# An Antibody Fv Against a DUF5605 Domain Protein

The antibody covered a surface of strands and loops on a DUF5605 domain-containing protein from Actinomycetes, where nonpolar side chains lay among charged residues and exposed backbone. The target sequence may represent a single domain of that protein.

Target sequence: MPDGRIDPLPSDWDAPWGGSGGVQLVYFGFNRPRFRTIVRDPADEWIVDVVDTWGMTVTRVPGVFSGSFRVELPARQFMAIRLTKVLS

Starting antibody Fv: VH: EVQLVESGGGVVQPGGSLRLSCAASGFTFSSYHMHWVRQAPGKGLEWVSVILGNSGRTYYADSVKGRFSISRDDSKNSLYLQMNSLRTEDTALYYCAKSIKYKAGSGSVHWYTIDVWGQGTTVTVSS VL: QSVLTQPPSASGTPGQRVTISCSGSSSNIAKYEINWYQQLPGTAPKLLIYSNNKRPSGVPDRFSGSKSGTSASLAISGLQSEDEADYYCAAWYEVFVTVFGGGTKLTVL

Predicted starting complex, target first:
Amino acid sequence: MPDGRIDPLPSDWDAPWGGSGGVQLVYFGFNRPRFRTIVRDPADEWIVDVVDTWGMTVTRVPGVFSGSFRVELPARQFMAIRLTKVLS
Amino acid sequence: EVQLVESGGGVVQPGGSLRLSCAASGFTFSSYHMHWVRQAPGKGLEWVSVILGNSGRTYYADSVKGRFSISRDDSKNSLYLQMNSLRTEDTALYYCAKSIKYKAGSGSVHWYTIDVWGQGTTVTVSS
Amino acid sequence: QSVLTQPPSASGTPGQRVTISCSGSSSNIAKYEINWYQQLPGTAPKLLIYSNNKRPSGVPDRFSGSKSGTSASLAISGLQSEDEADYYCAAWYEVFVTVFGGGTKLTVL
């Protein structure tokens, strides 16, 4: 699995992120977002998980995602979004 | 016309190995996810495995994980299933199948469905 | 080990409307897109309905699908003798893993 920096997320949010091997993680820290809009190359496809790092849960968002998509979040601190590239 | 033609089926003893092939035509093979689905005599359909187009990621049913290996050769428009450590319950007609992508709900969410099936190749595991 | 449950059989007479149900073992069916397949005797399955209720080209409009909460249904109106077949519902689970229902044998009386 290649190591590397993921490309920066779009400027619509200022959150720490990183990843490699087709997995990206965006962590929101003390923010309490109700949603985040993810923008990626439309040619890429992603599985999306909502991660509650404090509650230690991972919830799969059903479906396969591409381009610009909205991820609903529970307005709690210490949430993250995990994106896993699956390509078509 | 999309066509999928399976081959390589046969009779094998438990613990044996067999390699199935599927020759594809009528579409851009490298762009599509490809599946194996099996059907035991007189029984329903059981999904076996998928290999994704372009990325080559693979997924397996729990019943075959660790024993079966799906692969593809995009230059030959061919899909393969290597079956090892065969058991009598693996006896079935094995179908090669192609999926397509469709959008449902919001325009950013899509799904896949199997749209074209081959006619199958028979695998019999008996002692 | 199907997580999608179908009645093992159904029947009707020509001209009738019949329905075949498909239900999830944990009521998670609402999250997933449901597809239906027709398998005529001695043949490979054929895609009949995708995305819960959409027909691919070449499928007559007397075949229809629906999904509600915990279950999905295939309806066949104007039943014909050539509709005698096995019918399977299917869903994606956990992305790229496909699960089939146990199948329903439809007899046309």

One stretch of the site ran from target Arg60 to Phe69 and another from Thr84 to Ser88, with Glu45 and Ile47 nearby. Antibody residues are marked heavy or light and numbered sequentially along each chain. All structures and binding effects described here were predicted by computation rather than measured.

## 1. Heavy Tyr112Ser

Heavy Tyr112, in CDR-H3, hydrogen-bonded to target Glu45 and rested against Val64. Owing to its replacement by serine, the predicted complex weakened, and the starting design was retained. The variant could not be placed reliably on the target. Serine kept a hydroxyl group but was probably too short to reach either partner.

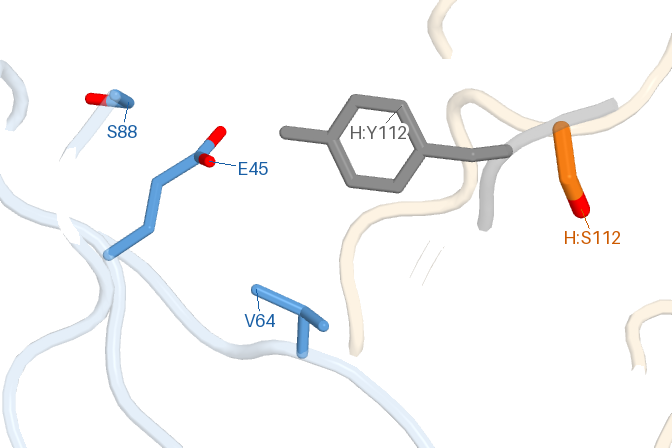
Heavy Tyr112Ser, with the old side chain in gray, the new one in orange, and target Glu45, Val64 and Ser88 in blue. Throughout, dashed lines are the polar contacts of just the one model drawn; the text follows the consensus of the predictions, so the two can differ.

## 2. Heavy Tyr59Phe

The heavy Tyr59Phe variant, built from the starting design, removed a hydroxyl from a CDR-H2 residue with no persistent target contact. It was predicted to bind about equally well and was not kept. Phenylalanine made no lasting contact either, suggesting that the hydroxyl mattered little.

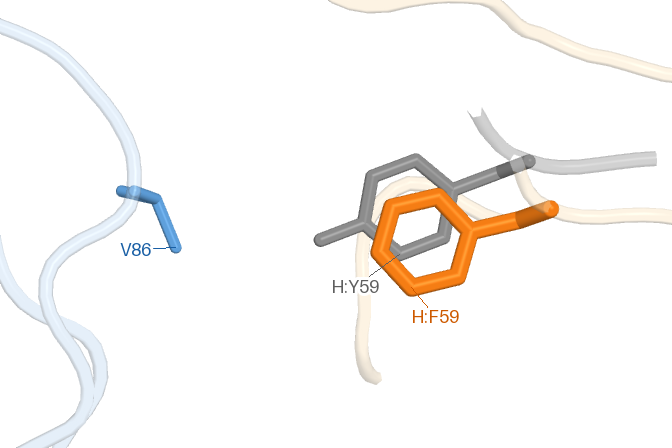
Heavy Tyr59Phe, shown with target Val86.

## 3. Heavy Gly53Arg and His110Asn

Heavy Gly53, in CDR-H2, grazed target Leu87, while heavy His110, in CDR-H3, lay against target Val64 and shared a backbone hydrogen bond with it. When Gly53Arg and His110Asn were put into the binder, predicted affinity rose, and this became the best design so far.

Heavy Asn110 preserved the histidine's contacts and added hydrogen bonds to target Glu45, Ser66 and the Val64 backbone. Heavy Arg53 only brushed target Glu45 and Leu87, and heavy Val109 gained contact with target Gly63. A compact amide that both donates and accepts hydrogen bonds plausibly suited this polar spot, although neither change was tested alone.

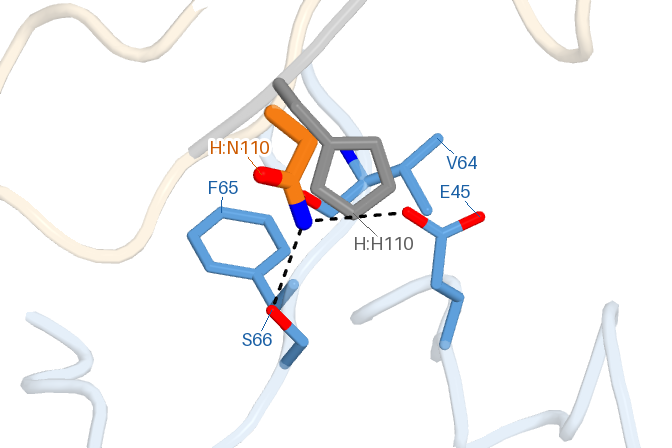
Heavy His110Asn among target Glu45, Val64, Phe65 and Ser66.

## 4. Heavy Ser55Arg and Lys103Phe

Heavy Ser55, in CDR-H2, lightly touched target Val86 and Leu87, and heavy Lys103, in CDR-H3, skimmed target Ser66. Owing to Ser55Arg and Lys103Phe together, the modelled complex weakened, and both were dropped. No dependable binding geometry emerged. Added bulk at these marginal contacts may have been hard to accommodate, but either change could have been responsible.

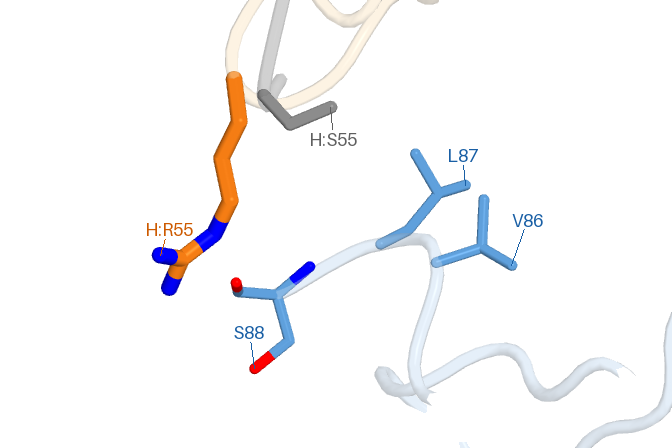
Heavy Ser55Arg laid onto the earlier design's pose, with target Val86, Leu87 and Ser88.

## 5. Heavy Val109Phe and light Lys31Leu

This variant put phenylalanine in place of heavy Val109, which lay against target Gly63 and Phe65, and leucine in place of light Lys31, which met target Pro62 from CDR-L1. It was predicted to be a much weaker binder than the best design so far and was discarded. Its placement was uncertain. The rigid ring may have crowded the target loop, the lysine may have been missed, or both.

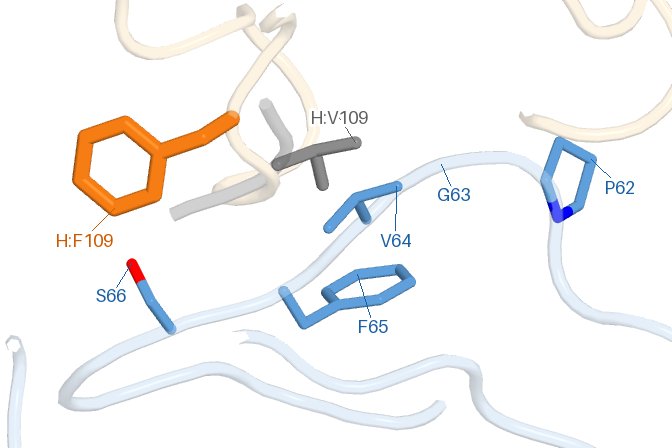
Heavy Val109Phe beside the target loop from Pro62 to Ser66.

## 6. Light Val97Ile

Light Val97, in CDR-L3, had no stable contact with the target. When isoleucine was put there, predicted affinity held, and valine was retained. The extra carbon found no partner, which probably explained the indifference.

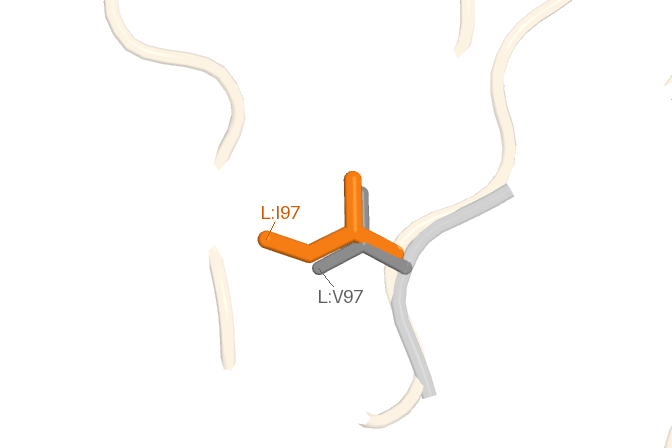
Light Val97Ile, with no target residue close enough to be drawn.

## 7. Heavy Arg53Val and Arg57Gln

Two CDR-H2 arginines made glancing contacts, heavy Arg53 with target Glu45 and Leu87, and heavy Arg57 with target Lys85 and Val86. Owing to Arg53Val and Arg57Gln, the computed complex weakened sharply, so both arginines stayed. The variant had no well-defined position on the target. Losing two positive charges, one near the acidic Glu45, may have cost more than the light contacts suggested, though the two effects could not be separated.

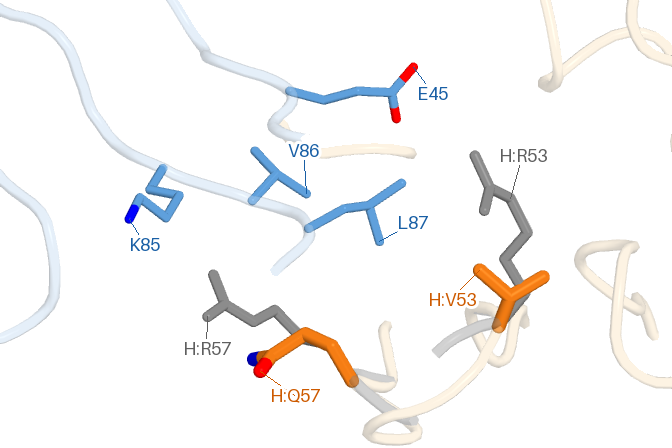
Heavy Arg53Val and Arg57Gln laid onto the earlier design's pose, with target Glu45, Lys85, Val86 and Leu87.

## 8. Heavy Tyr112Phe

The heavy Tyr112Phe variant was built from the best design so far, in which the tyrosine hydrogen-bonded to target Glu45. It was by far the weaker binder in prediction and was set aside. No trustworthy pose was obtained, but the change removed only the hydroxyl. Together with the serine variant, this suggested that the position needed both a hydroxyl and a ring to carry it to the carboxylate.

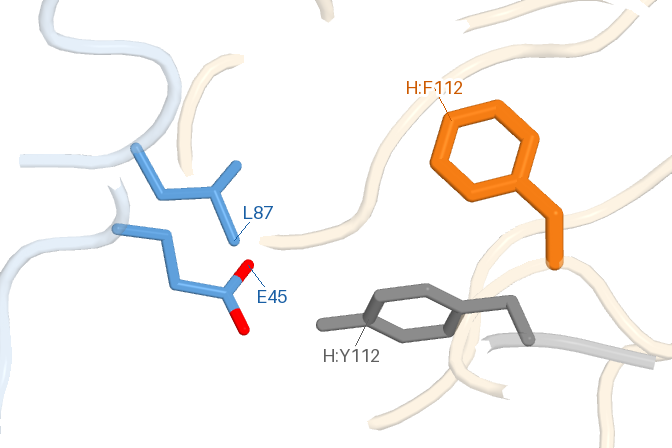
Heavy Tyr112Phe laid onto the earlier design's pose, with target Glu45 and Leu87.

## 9. Heavy Val109Leu

Heavy Val109 sat in CDR-H3 against target Gly63 and Phe65. When leucine was put in its place, predicted affinity rose, and the change was carried forward. Leucine touched the same two residues, while the binder shifted on the target. A longer, flexible aliphatic side chain probably fitted this nonpolar patch more closely.

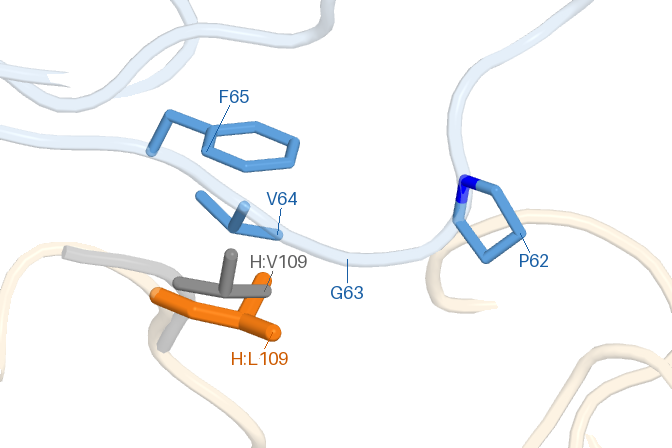
Heavy Val109Leu beside target Pro62, Gly63, Val64 and Phe65.

## 10. Light Lys31Ser

Light Lys31 leaned on target Pro62. Owing to its replacement by serine, the modelled complex weakened, and lysine was kept. Serine scarcely reached the proline. The long hydrocarbon portion of lysine had probably supplied a packing surface that a short polar residue could not.

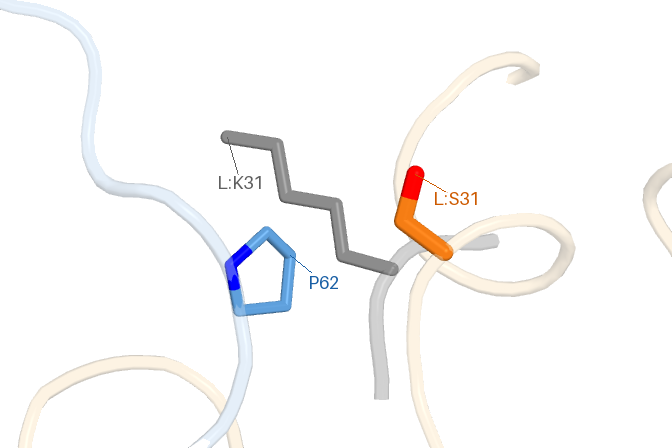
Light Lys31Ser, shown with target Pro62.

## 11. Light Trp92Asp

The light Trp92Asp variant altered a CDR-L3 residue in faint contact with target Val64. It was predicted to bind more weakly than the best design so far and was not adopted. Aspartate made no sustained target contact. The indole may have supported neighboring loops, and a carboxylate was probably a poor substitute near a nonpolar patch.

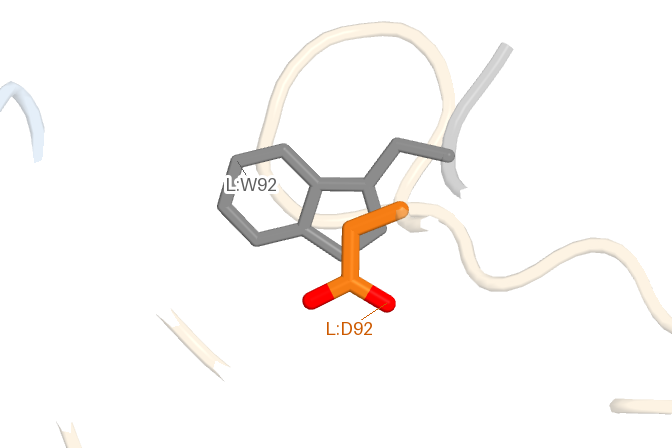
Light Trp92Asp, with the old binder laid onto the new pose and no target residue near enough to be drawn.

## 12. Heavy Leu52Gly

Heavy Leu52, in CDR-H2, just reached target Val86. When glycine was put there, computed affinity fell steeply, and leucine stayed. The variant's orientation was unresolved. So small a contact hardly explained the loss; removing the side chain may instead have loosened the loop.

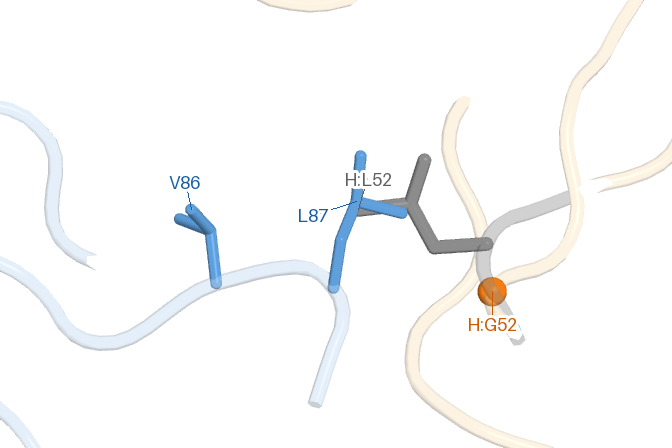
Heavy Leu52Gly, shown with target Val86 and Leu87.

## 13. Light Glu33Pro

Light Glu33, in CDR-L1, made no consistent contact with the target. Owing to its replacement by proline, the predicted complex strengthened greatly, and the variant became the best design so far. Proline made no regular contact either, so the contacts did not explain the gain. It may have stiffened the loop bearing light Lys31 or removed an unfavorable negative charge.

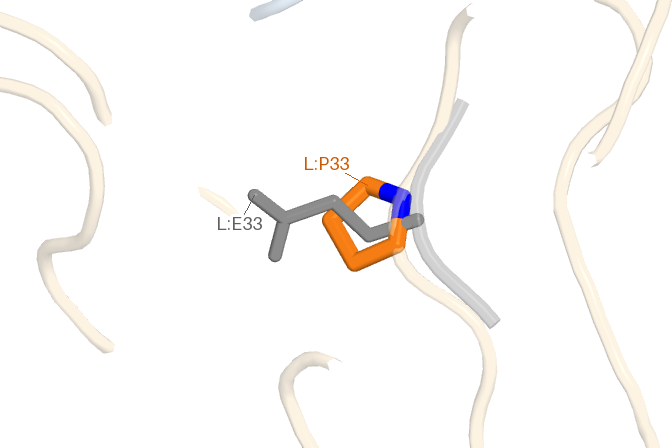
Light Glu33Pro, with no target residue within drawing range.

## 14. Heavy Asn110Lys

The heavy Asn110Lys variant replaced a residue that lay against target Glu45 and Val64 and hydrogen-bonded to Ser66 and the Val64 backbone. It was predicted to be a much weaker binder, and asparagine was retained.

Lysine kept the backbone pairing and packing with target Val64 and the bond to Ser66, but lost the Glu45 contact and the side-chain bond to the Val64 backbone. Elsewhere, heavy Arg57 moved its packing from target Val86 to Thr84, and heavy Tyr112 gained contact with target Val64. The short amide's fit apparently mattered more than a charge complementary to Glu45.

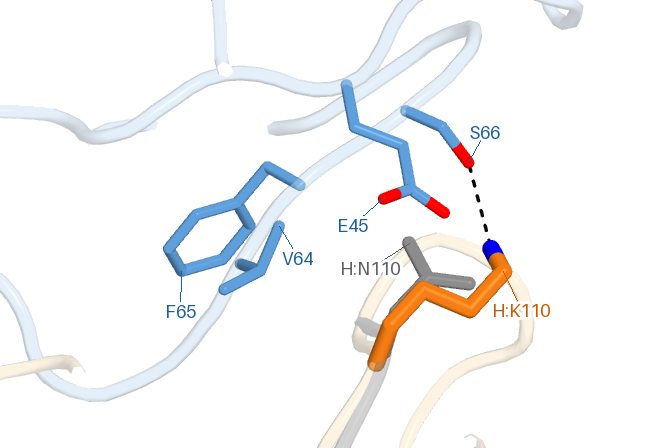
Heavy Asn110Lys among target Glu45, Val64, Phe65 and Ser66.

## 15. Heavy Tyr59Lys and light Phe96Tyr

Heavy Tyr59 now brushed target Ile47 and Val86, while light Phe96, in CDR-L3, bridged target Val64 and Val86. When Tyr59Lys and Phe96Tyr were put into the binder, predicted affinity fell sharply, and neither was kept. The lysine lacked a lasting contact, whereas the new tyrosine still met both valines. Losing the heavy-chain ring, placing a hydroxyl among nonpolar groups, or both could have accounted for the decline.

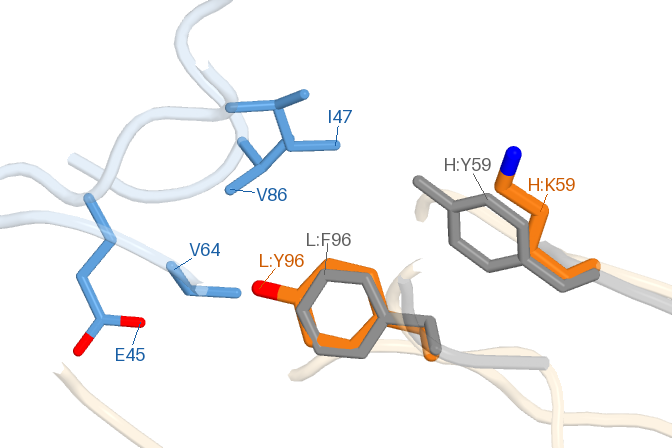
Light Phe96Tyr and heavy Tyr59Lys, with target Glu45, Ile47, Val64 and Val86.

## 16. Heavy Leu109His and light Lys31His

Heavy Leu109 covered target Gly63 and Phe65, and light Lys31 rested on target Pro62. Owing to histidine at both positions, the computed complex weakened greatly, and the pair was rejected. Heavy His109 retained Phe65 but lost Gly63, while light His31 still met Pro62. A polar ring may have fitted the leucine's patch poorly, although the light-chain change could also have contributed.

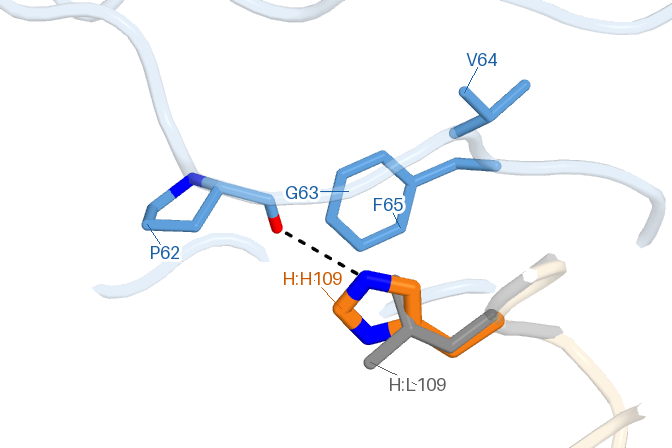
Heavy Leu109His beside target Pro62, Gly63, Val64 and Phe65.

## 17. Light Ile34Val

The light Ile34Val variant shortened a CDR-L1 residue with no persistent target contact. It was predicted to be neither appreciably stronger nor weaker, and isoleucine remained. Valine likewise did not engage the target and presumably filled a similar structural role.

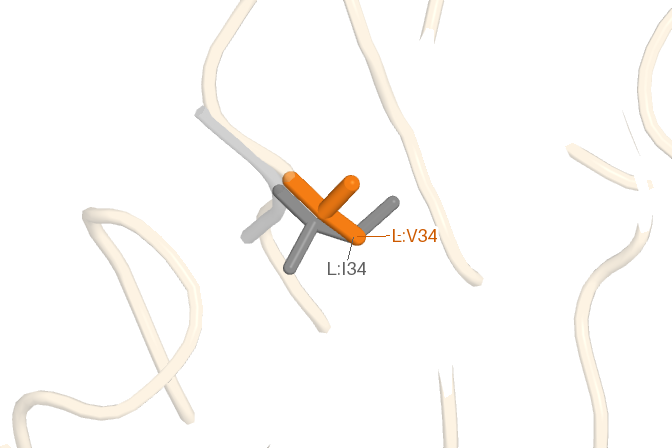
Light Ile34Val, with no target residue close enough to appear.

## 18. Heavy Arg57Phe and Trp111Ile

Heavy Arg57 hydrogen-bonded to the backbone of target Lys85 and lay against Val86, while heavy Trp111, in CDR-H3, covered target Pro62 and Gly63. When Arg57Phe and Trp111Ile were put into the binder, modelled affinity fell steeply, and both were discarded. Phenylalanine kept the Val86 contact without the hydrogen bond, and isoleucine had no steady hold on the target, although light Val95 gained contact with target Gly63. The lost bond and the lost indole surface were both plausible causes.

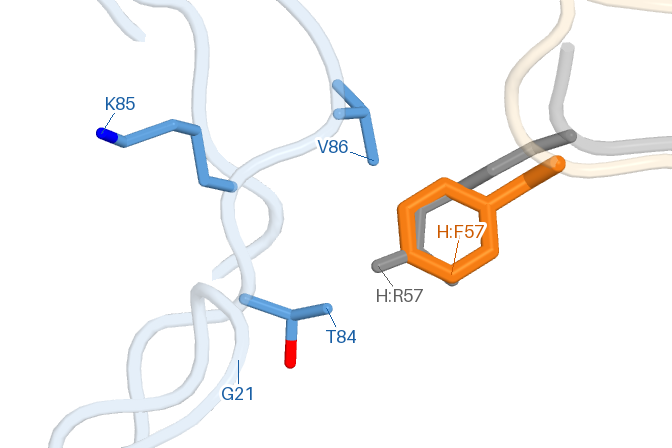
Heavy Arg57Phe, with target Gly21, Thr84, Lys85 and Val86.

## What the target favored

The best design overall carried heavy Gly53Arg, Val109Leu and His110Asn with light Glu33Pro. It was predicted to bind far better than the starting design, through a confidently modelled interface.

Final antibody Fv: VH: EVQLVESGGGVVQPGGSLRLSCAASGFTFSSYHMHWVRQAPGKGLEWVSVILRNSGRTYYADSVKGRFSISRDDSKNSLYLQMNSLRTEDTALYYCAKSIKYKAGSGSLNWYTIDVWGQGTTVTVSS VL: QSVLTQPPSASGTPGQRVTISCSGSSSNIAKYPINWYQQLPGTAPKLLIYSNNKRPSGVPDRFSGSKSGTSASLAISGLQSEDEADYYCAAWYEVFVTVFGGGTKLTVL

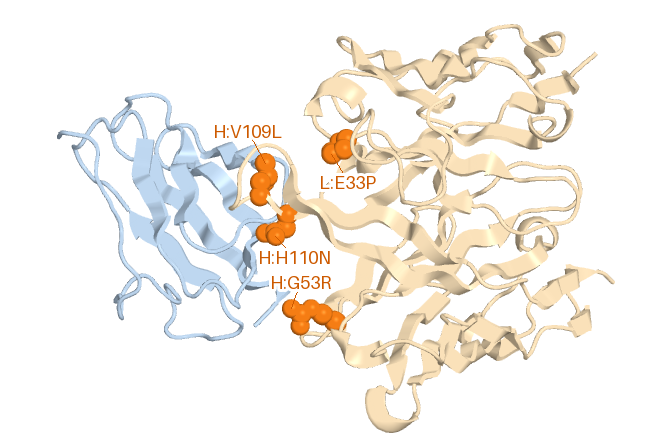
The whole final complex, with the target in pale blue, the binder in pale orange and the side chains that differ from the start as orange spheres.

The predictions favored a CDR-H3 that paired with the target's backbone, heavy Ser108 with target Ser66 and heavy Asn110 with target Val64. Along this heavy-chain loop they preferred aliphatic leucine at 109, a small hydrogen-bonding amide at 110 and tyrosine at 112 to reach target Glu45, which also formed a salt bridge with heavy Lys101.

Nonpolar contacts surrounded this center. Heavy Trp111, light Tyr32 and the long side chain of light Lys31 covered target Pro62. Light Trp92 and Phe96 presented aromatic rings to target Val64, and light Val95 met target Ile47 and Arg60, the latter also paired with light Glu94. In CDR-H2, heavy Asn54, Ser55 and Arg57 hydrogen-bonded to the backbone near the target's C-terminus, while heavy Arg53 lay against target Leu87. Proline at light 33 and leucine at heavy 52 were strongly favored despite little or no direct contact, possibly because they shaped their loops.

The single changes to avoid were serine or phenylalanine at heavy 112, lysine at heavy 110, glycine at heavy 52, serine at light 31 and aspartate at light 92. Rings at heavy 109, tyrosine at light 96 and replacement of heavy Arg53, Arg57 or Trp111 were disfavored only within pairs, which left their individual costs uncertain. Conservative changes at residues without target contacts left predicted binding about where it was.